# Substitutions in a minibinder against a Rhodobacterales helix-turn-helix protein

The target was the helix-turn-helix type 11 domain-containing protein from Rhodobacterales.

Target sequence: MLSTDPRTMNLVALGVAKLSFGSLSTMRRYLGNDLELGLIGFAVVLRTRRDWFEYVQHHGLTDAVIGMINSHKGYTTSIYEIANFTGISRATVRRKMAKLEQLGIVERTREGSWSLIDFQHGEPSRPALMLQEMLRCYITVTQTLEQLLPDEVDQAKALSAKEGAPVAPDALLEDEADDKRKRGQSLD

Starting binder sequence: MTLYQFLYLILQFMRLLIQYLIDKVKSKKKKEFLKDLYKATEFWMSVVKELGKEYDGDFDDFFN

Predicted complex (target, then binder):
């Protein structure tokens, strides 16, 4: 459990608030008045990739684990799931998902579910440029907070390095890992 | 959606982006920076979660 010292919590909350405003400012620049479109897009990414964080938490943040997880296709999602996740009405989510489909970000499956189109190929799209700017903002805020709260950040880094209860590998990762392991077999 | 729920959502997304980038970068120096950033992100997520539980009784239900 992290410290609950009120002054530390206030500084962290302010830092996270600065990240939120920086992210919103970036989203406004790329998405204009349709911030709900961006929020729904983020929710689709998070819901279609949801099991990856649990796996890392249980097995550790290693290059092998990250590479294995990032090789997977992900899950589908639904209007209902996104509406529950975001708190945005189903009607609005349905309309915004149709817009994301027009933009080539999501696609509808034959069963009526939705999946994320892999958009990291080729030329940087406007969504990819927006994400790069958001990450730059996040890095800047994080580096500032490390200067203001060095002990708290160092403690959190040390705590994360020591934790991690073993958990059996997810069956989803098993088949992909076997194929990649054969291809990526190193020399002895 | 409350402010704490929004902050937590953004942090979850940043964690995903960082995880993706760790696999993509070639430099060991950049990888280690990103791994440190990932751990810092989990720290911020824990703090926002504690604040959300204190000020938003439905915080956990929103993310379940």
């Amino acid at each position: 459990m992290l410290s609950t010292d009120p002054r530390t919590m206030n500084l962290v909350a302010l830092g996270v608030a600065k990240l939120s405003f920086g992210s919103l400012s970036t989203m406004r620049r790329y998405l204009g008045n349709d911030l709900e479109l961006g929020l729904i897009g983020f929710a689709v990414v998070l819901r279609t990739r949801r099991d990856w964080f649990e796996y890392v938490q249980h097995h550790g943040l290693t290059d092998a684990v990250i590479g294995m997880i990032n090789s997977h296709k992900g899950y589908t999602t639904s209007i209902y799931e996104i509406a529950n996740f975001t708190g945005i009405s189903r009607a609005t989510v349905r309309r915004k998902m149709a817009k994301l489909e027009q933009l080539g970000i999501v696609e509808r499956t034959r069963e009526g579910s939705w999946s994320l189109i892999d958009f990291q190929h080729g030329e940087p799209s406007r969504p990819a440029l927006m994400l790069q700017e958001m990450l730059r903002c996040y890095i800047t805020v994080t580096q500032t907070l490390e200067q203001l709260l060095p002990d708290e950040v160092d403690q959190a880094k040390a705590l994360s390095a020591k934790e991690g209860a073993p958990v059996a590998p997810d069956a989803l990762l098993e088949d992909e890992a076997d194929d990649k392991r054969k291809r990526g077999q190193s020399l002895d | 959606m409350t402010l704490y729920q929004f902050l937590y959502l953004i942090l979850q997304f940043m964690r995903l982006l960082i995880q993706y980038l760790i696999d993509k970068v070639k430099s060991k120096k950049k990888k280690e920076f990103l791994k440190d950033l990932y751990k810092a992100t989990e720290f911020w997520m824990s703090v926002v979660k504690e604040l959300g539980k204190e000020y938003d009784g439905d915080f956990d239900d929103f993310f379940n």

All structures and outcomes below are computational predictions, untested by experiment.

## Valine in place of Ile22

Valine at binder position 22, in helix 1, was expected to hurt. Isoleucine had rested against target Ile66, and the shorter variant could not be placed reliably on the target, so the extra carbon may matter. The starting design remained the parent sequence.

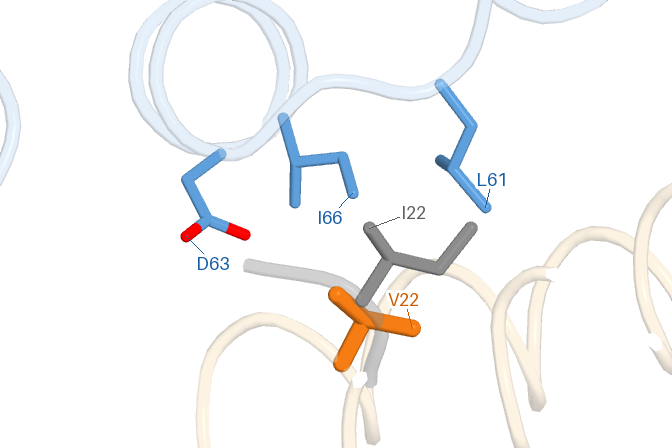
Valine (orange) in place of binder Ile22 (gray), with target Leu61, Asp63 and Ile66 (blue). Dashes in these pictures mark polar contacts in a single prediction; some don't hold up in repeat predictions, and the text doesn't count them.

## Glutamate in place of Leu16

Glutamate at position 16 of helix 1 was predicted to be harmful. Leucine had lain among target Val45, Arg49, Trp52 and Phe53, whereas the variant had no dependable binding mode. Burying a charge in this largely nonpolar patch was probably costly, despite the arginine.

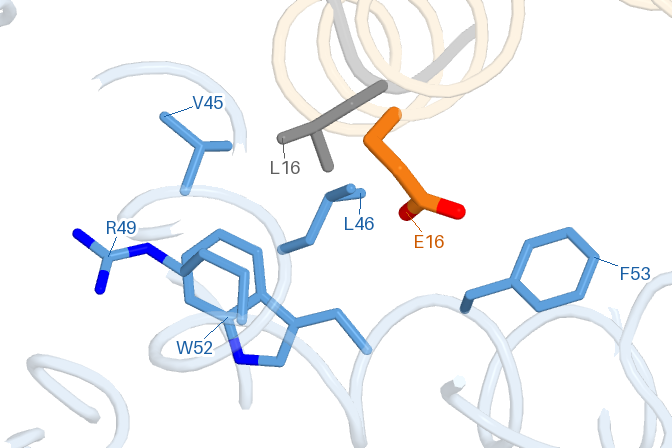
Glutamate in place of binder Leu16, with target Val45, Arg49, Trp52 and Phe53.

## Tryptophan in place of Phe62

Tryptophan at position 62, in helix 3, was predicted to be harmless. Both rings contacted target Phe85 and Thr86, so the added bulk apparently offered nothing, and phenylalanine stayed.

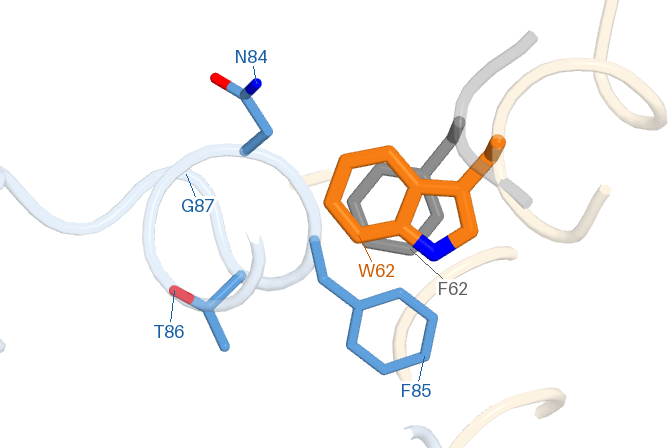
Tryptophan in place of binder Phe62, with target Phe85 and Thr86.

## Tyrosine in place of Arg15

With tyrosine at position 15 of helix 1, the design scored below the parent sequence. Arginine had lain against target Phe53, while the variant's placement was uncertain. A flexible cation may suit that ring better than a rigid aromatic does.

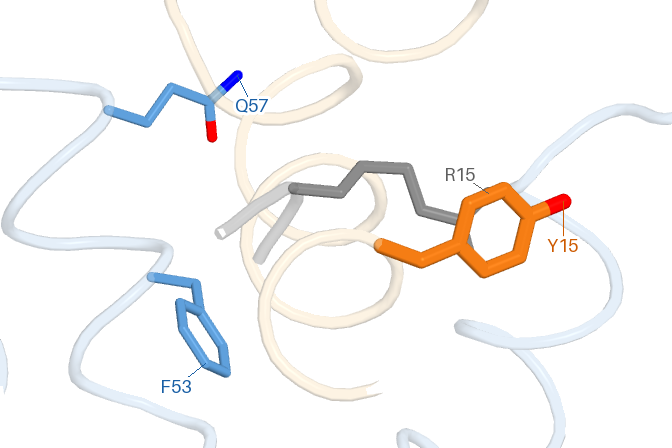
Tyrosine in place of binder Arg15, with target Phe53 and Gln57.

## Isoleucine in place of Leu37

Isoleucine at position 37, in helix 2, was expected to give a weaker binder. Leucine had fitted against target Tyr138, Ile139 and Thr142, but its isomer yielded no reliable complex. The site appeared sensitive to side-chain shape.

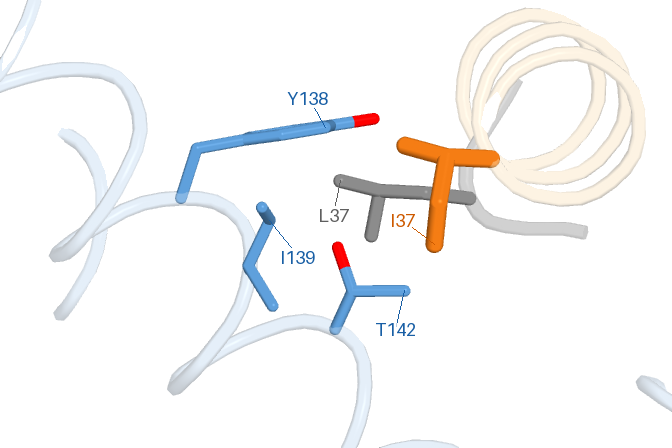
Isoleucine in place of binder Leu37, with target Tyr138, Ile139 and Thr142.

## Isoleucine in place of Gln19

The modelled interface improved with isoleucine at position 19 of helix 1. Glutamine had touched target Ile66 and hydrogen-bonded to Asn70. Isoleucine kept only the backbone bond to Asn70 and met target Trp52, Phe53 and Ile69, a nonpolar fit that probably outweighed the loss. This design became the parent sequence.

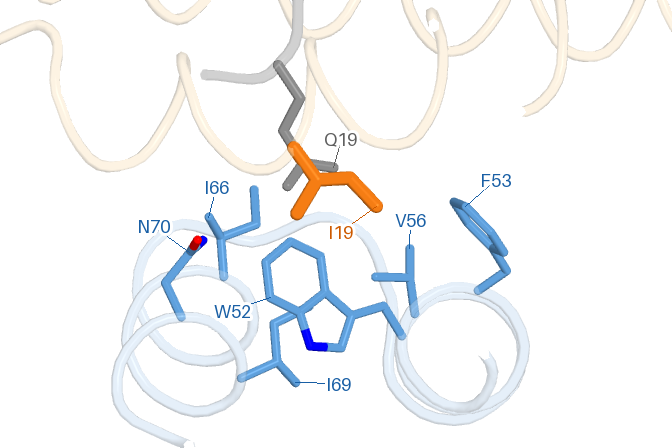
Isoleucine in place of binder Gln19, with target Trp52, Phe53, Ile66, Ile69 and Asn70.

## Valine in place of Lys29

Valine at position 29, in helix 2, was expected to make little difference. Neither residue engaged the target consistently, and the substitution was not retained.

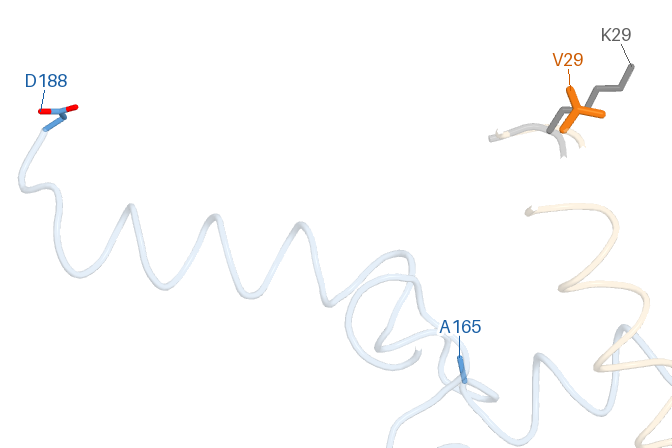
Valine in place of binder Lys29, with target Ala165 and Asp188.

## Tyrosine in place of Lys39

Tyrosine at position 39 of helix 2 was predicted to be helpful. Lysine had only grazed target Lys157, whereas the ring contacted Leu61, Lys157, Ser160 and Ala161. It plausibly filled open space while removing a positive charge near another. Tyr39 joined Ile19 in the parent sequence.

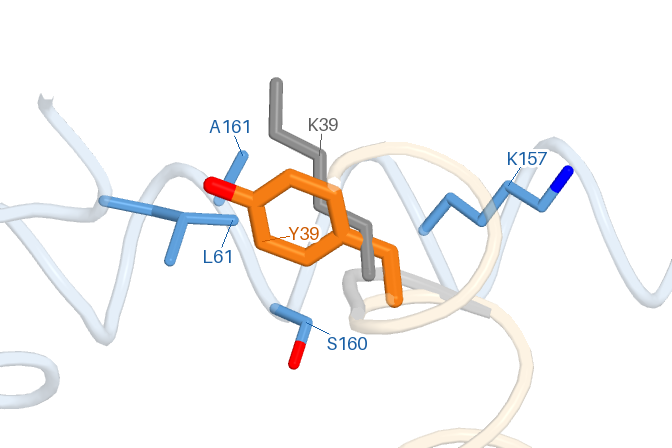
Tyrosine in place of binder Lys39, with target Leu61, Lys157, Ser160 and Ala161.

## Glutamine in place of Lys31

Glutamine at position 31, in helix 2, was expected to hurt. Lysine had only a marginal contact with target Asp63, and glutamine had no lasting contact. Lost charge attraction may have contributed, though so faint a contact explained little.

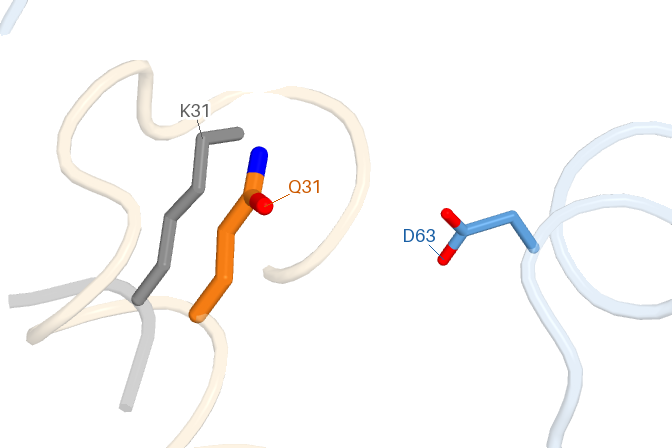
Glutamine in place of binder Lys31, with target Asp63.

## Glutamine in place of Lys35

The modelled interface deteriorated with glutamine at position 35 of helix 2. Both residues touched target Leu61, but only lysine formed a salt bridge with Asp63, suggesting that its charge mattered.

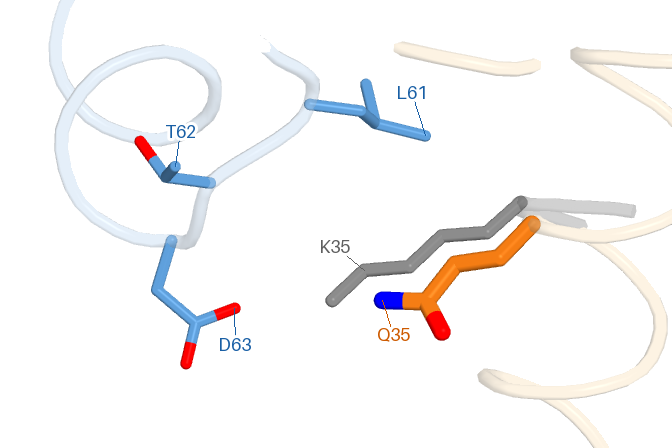
Glutamine in place of binder Lys35, with target Leu61 and Asp63.

## Histidine in place of Phe43

Histidine at position 43, in helix 2, scored far below the parent sequence. Phenylalanine had contacted target Leu2, Glu152, Val153 and Ala156. Histidine hydrogen-bonded to Glu152 but lost Leu2 and Val153, apparently a poor trade of nonpolar contact for a polar one.

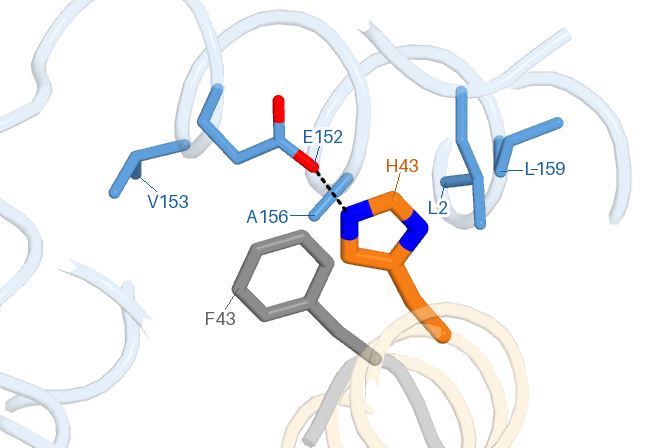
Histidine in place of binder Phe43, with target Leu2, Glu152, Val153 and Ala156.

## Methionine in place of Leu37

Methionine at position 37 was expected to give a much weaker binder. It kept leucine's contacts with target Tyr138 and Ile139 and added Thr142, so local contacts did not explain the result. Binder Leu11 did lose target Tyr138, among other shifts. As with isoleucine, a different shape may have fitted poorly.

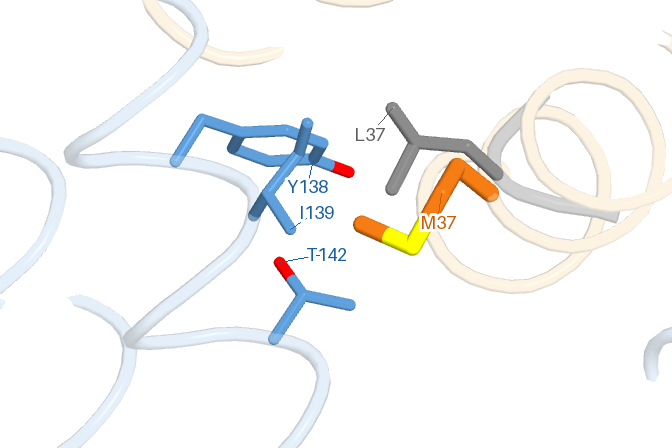
Methionine in place of binder Leu37, with target Tyr138, Ile139 and Thr142.

## Methionine in place of Tyr38

With methionine at position 38 of helix 2, the modelled interface deteriorated sharply. Tyrosine had lain against target Val56 and Leu61; methionine kept Leu61 but exchanged Val56 for Phe53. A broad, rigid ring probably covered this surface better.

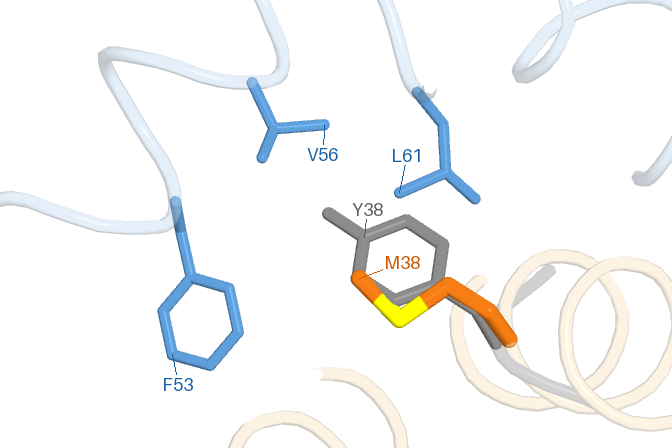
Methionine in place of binder Tyr38, with target Phe53, Val56 and Leu61.

## Glutamate in place of Asp36

Glutamate at position 36, in helix 2, was predicted to be harmful. Aspartate had formed a salt bridge with target Lys157, despite lying near the like-charged Glu146. Glutamate merely brushed Lys157, suggesting that the bridge needed the shorter side chain.

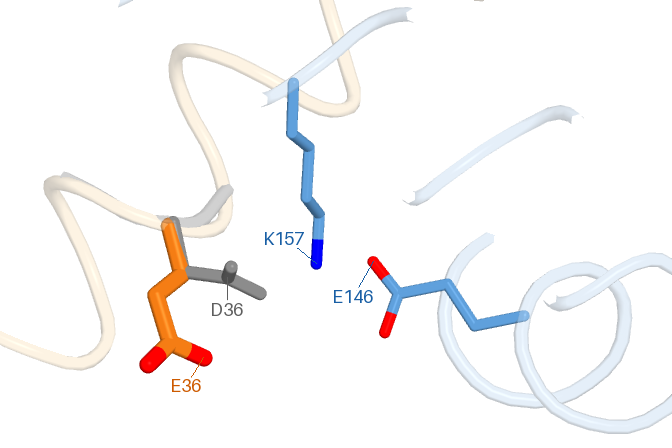
Glutamate in place of binder Asp36, with target Glu146 and Lys157.

## Methionine in place of Phe43

Methionine at position 43 scored below the parent sequence. It preserved contact with target Val153 and Ala156 but lost Leu2 and Glu152. Being nonpolar probably limited the damage relative to histidine, without replacing the ring's breadth.

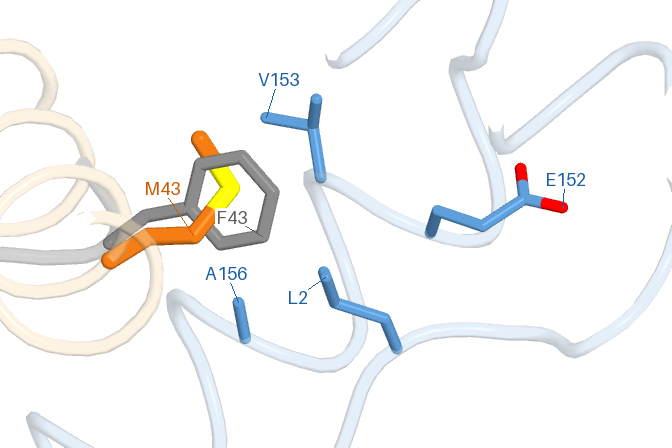
Methionine in place of binder Phe43, with target Leu2, Glu152, Val153 and Ala156.

## Alanine in place of Phe33

Alanine at position 33, in helix 2, was expected to hurt. Contact with target Ile139 vanished and the binder shifted on the target, suggesting that the ring had helped hold it in position.

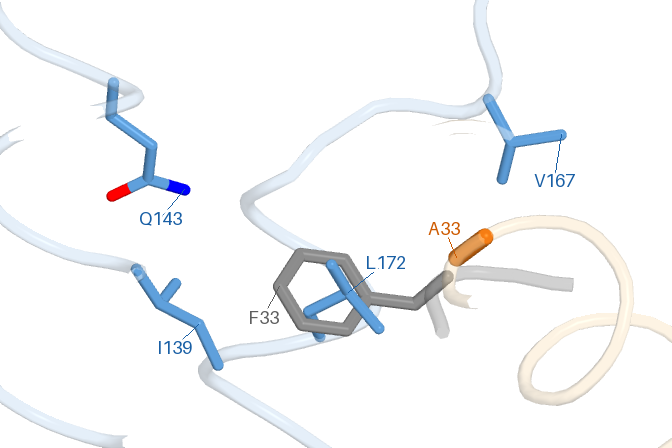
Alanine in place of binder Phe33, with target Ile139 and Gln143.

## Asparagine in place of Phe43

Asparagine at position 43 was predicted to be very harmful. It gave up all of phenylalanine's partners, instead touching target Lys157 and hydrogen-bonding to Ser160. Again, a hydrogen bond did not appear to compensate for lost nonpolar contact.

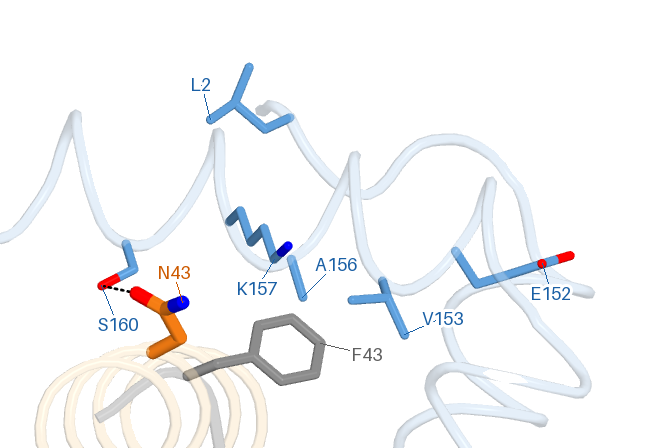
Asparagine in place of binder Phe43, with target Val153, Ala156, Lys157 and Ser160.

## Phenylalanine in place of Met14

Phenylalanine at position 14 of helix 1 was expected to give a much stronger binder. Methionine had contacted target Met134, Leu135 and Tyr138, and the ring exchanged Leu135 for Leu19. Nearby, binder Ile10 also gained target Leu19, while binder Phe6 moved from target Ser23 and Met27 to Ser20. The ring probably filled this hydrophobic site better and reseated the helix. The substitution was kept.

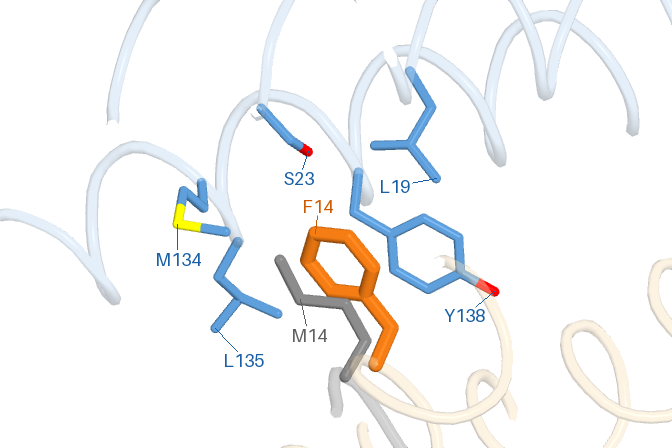
Phenylalanine in place of binder Met14, with target Leu19, Met134, Leu135 and Tyr138.

## The resulting design

The best design carried Phe14, Ile19 and Tyr39. It scored far above the starting design, and its interface was predicted with confidence.

Final binder sequence: MTLYQFLYLILQFFRLLIIYLIDKVKSKKKKEFLKDLYYATEFWMSVVKELGKEYDGDFDDFFN

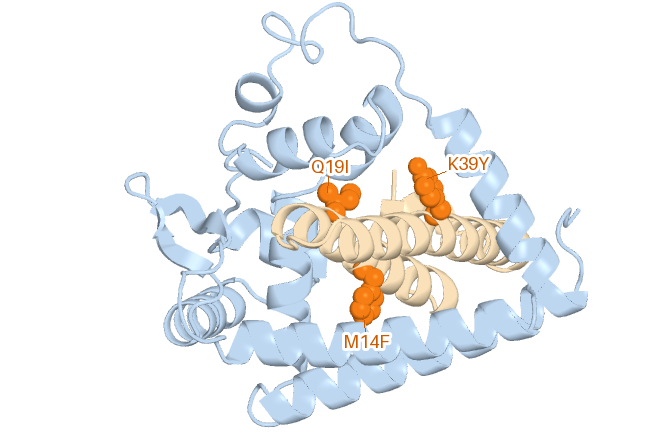
The final complex, with the target pale blue, the binder pale orange and the substituted side chains as orange spheres.

## What the predictions favored

The predictions favored a largely hydrophobic interface carried by binder helices 1 and 2. In helix 1, they preferred phenylalanine at 14, among target Leu19, Met134 and Tyr138, and nonpolar Leu16 and Ile19 beside target Trp52. Binder Arg15 suited target Phe53, and binder Ile22 suited target Ile66.

In helix 2, aromatic rings were favored at 33 against target Ile139, at 38 and 39 around target Leu61, and at 43 against target Val153 and Ala156. Position 37, beside target Tyr138, preferred leucine to both alternatives. Binder Lys35 and Asp36 supplied salt bridges to target Asp63 and Lys157, respectively, and lysine was also preferred at 31. Binder Phe13 and Trp44 made extensive contacts but were never varied, while positions 29 and 62 tolerated the substitutions tried.

The predictions argued against putting charged or polar groups into nonpolar sites, trading interface rings for methionine or alanine, and neutralizing or lengthening salt-bridge partners. Even conservative substitutions at 22 and 37 were expected to weaken binding.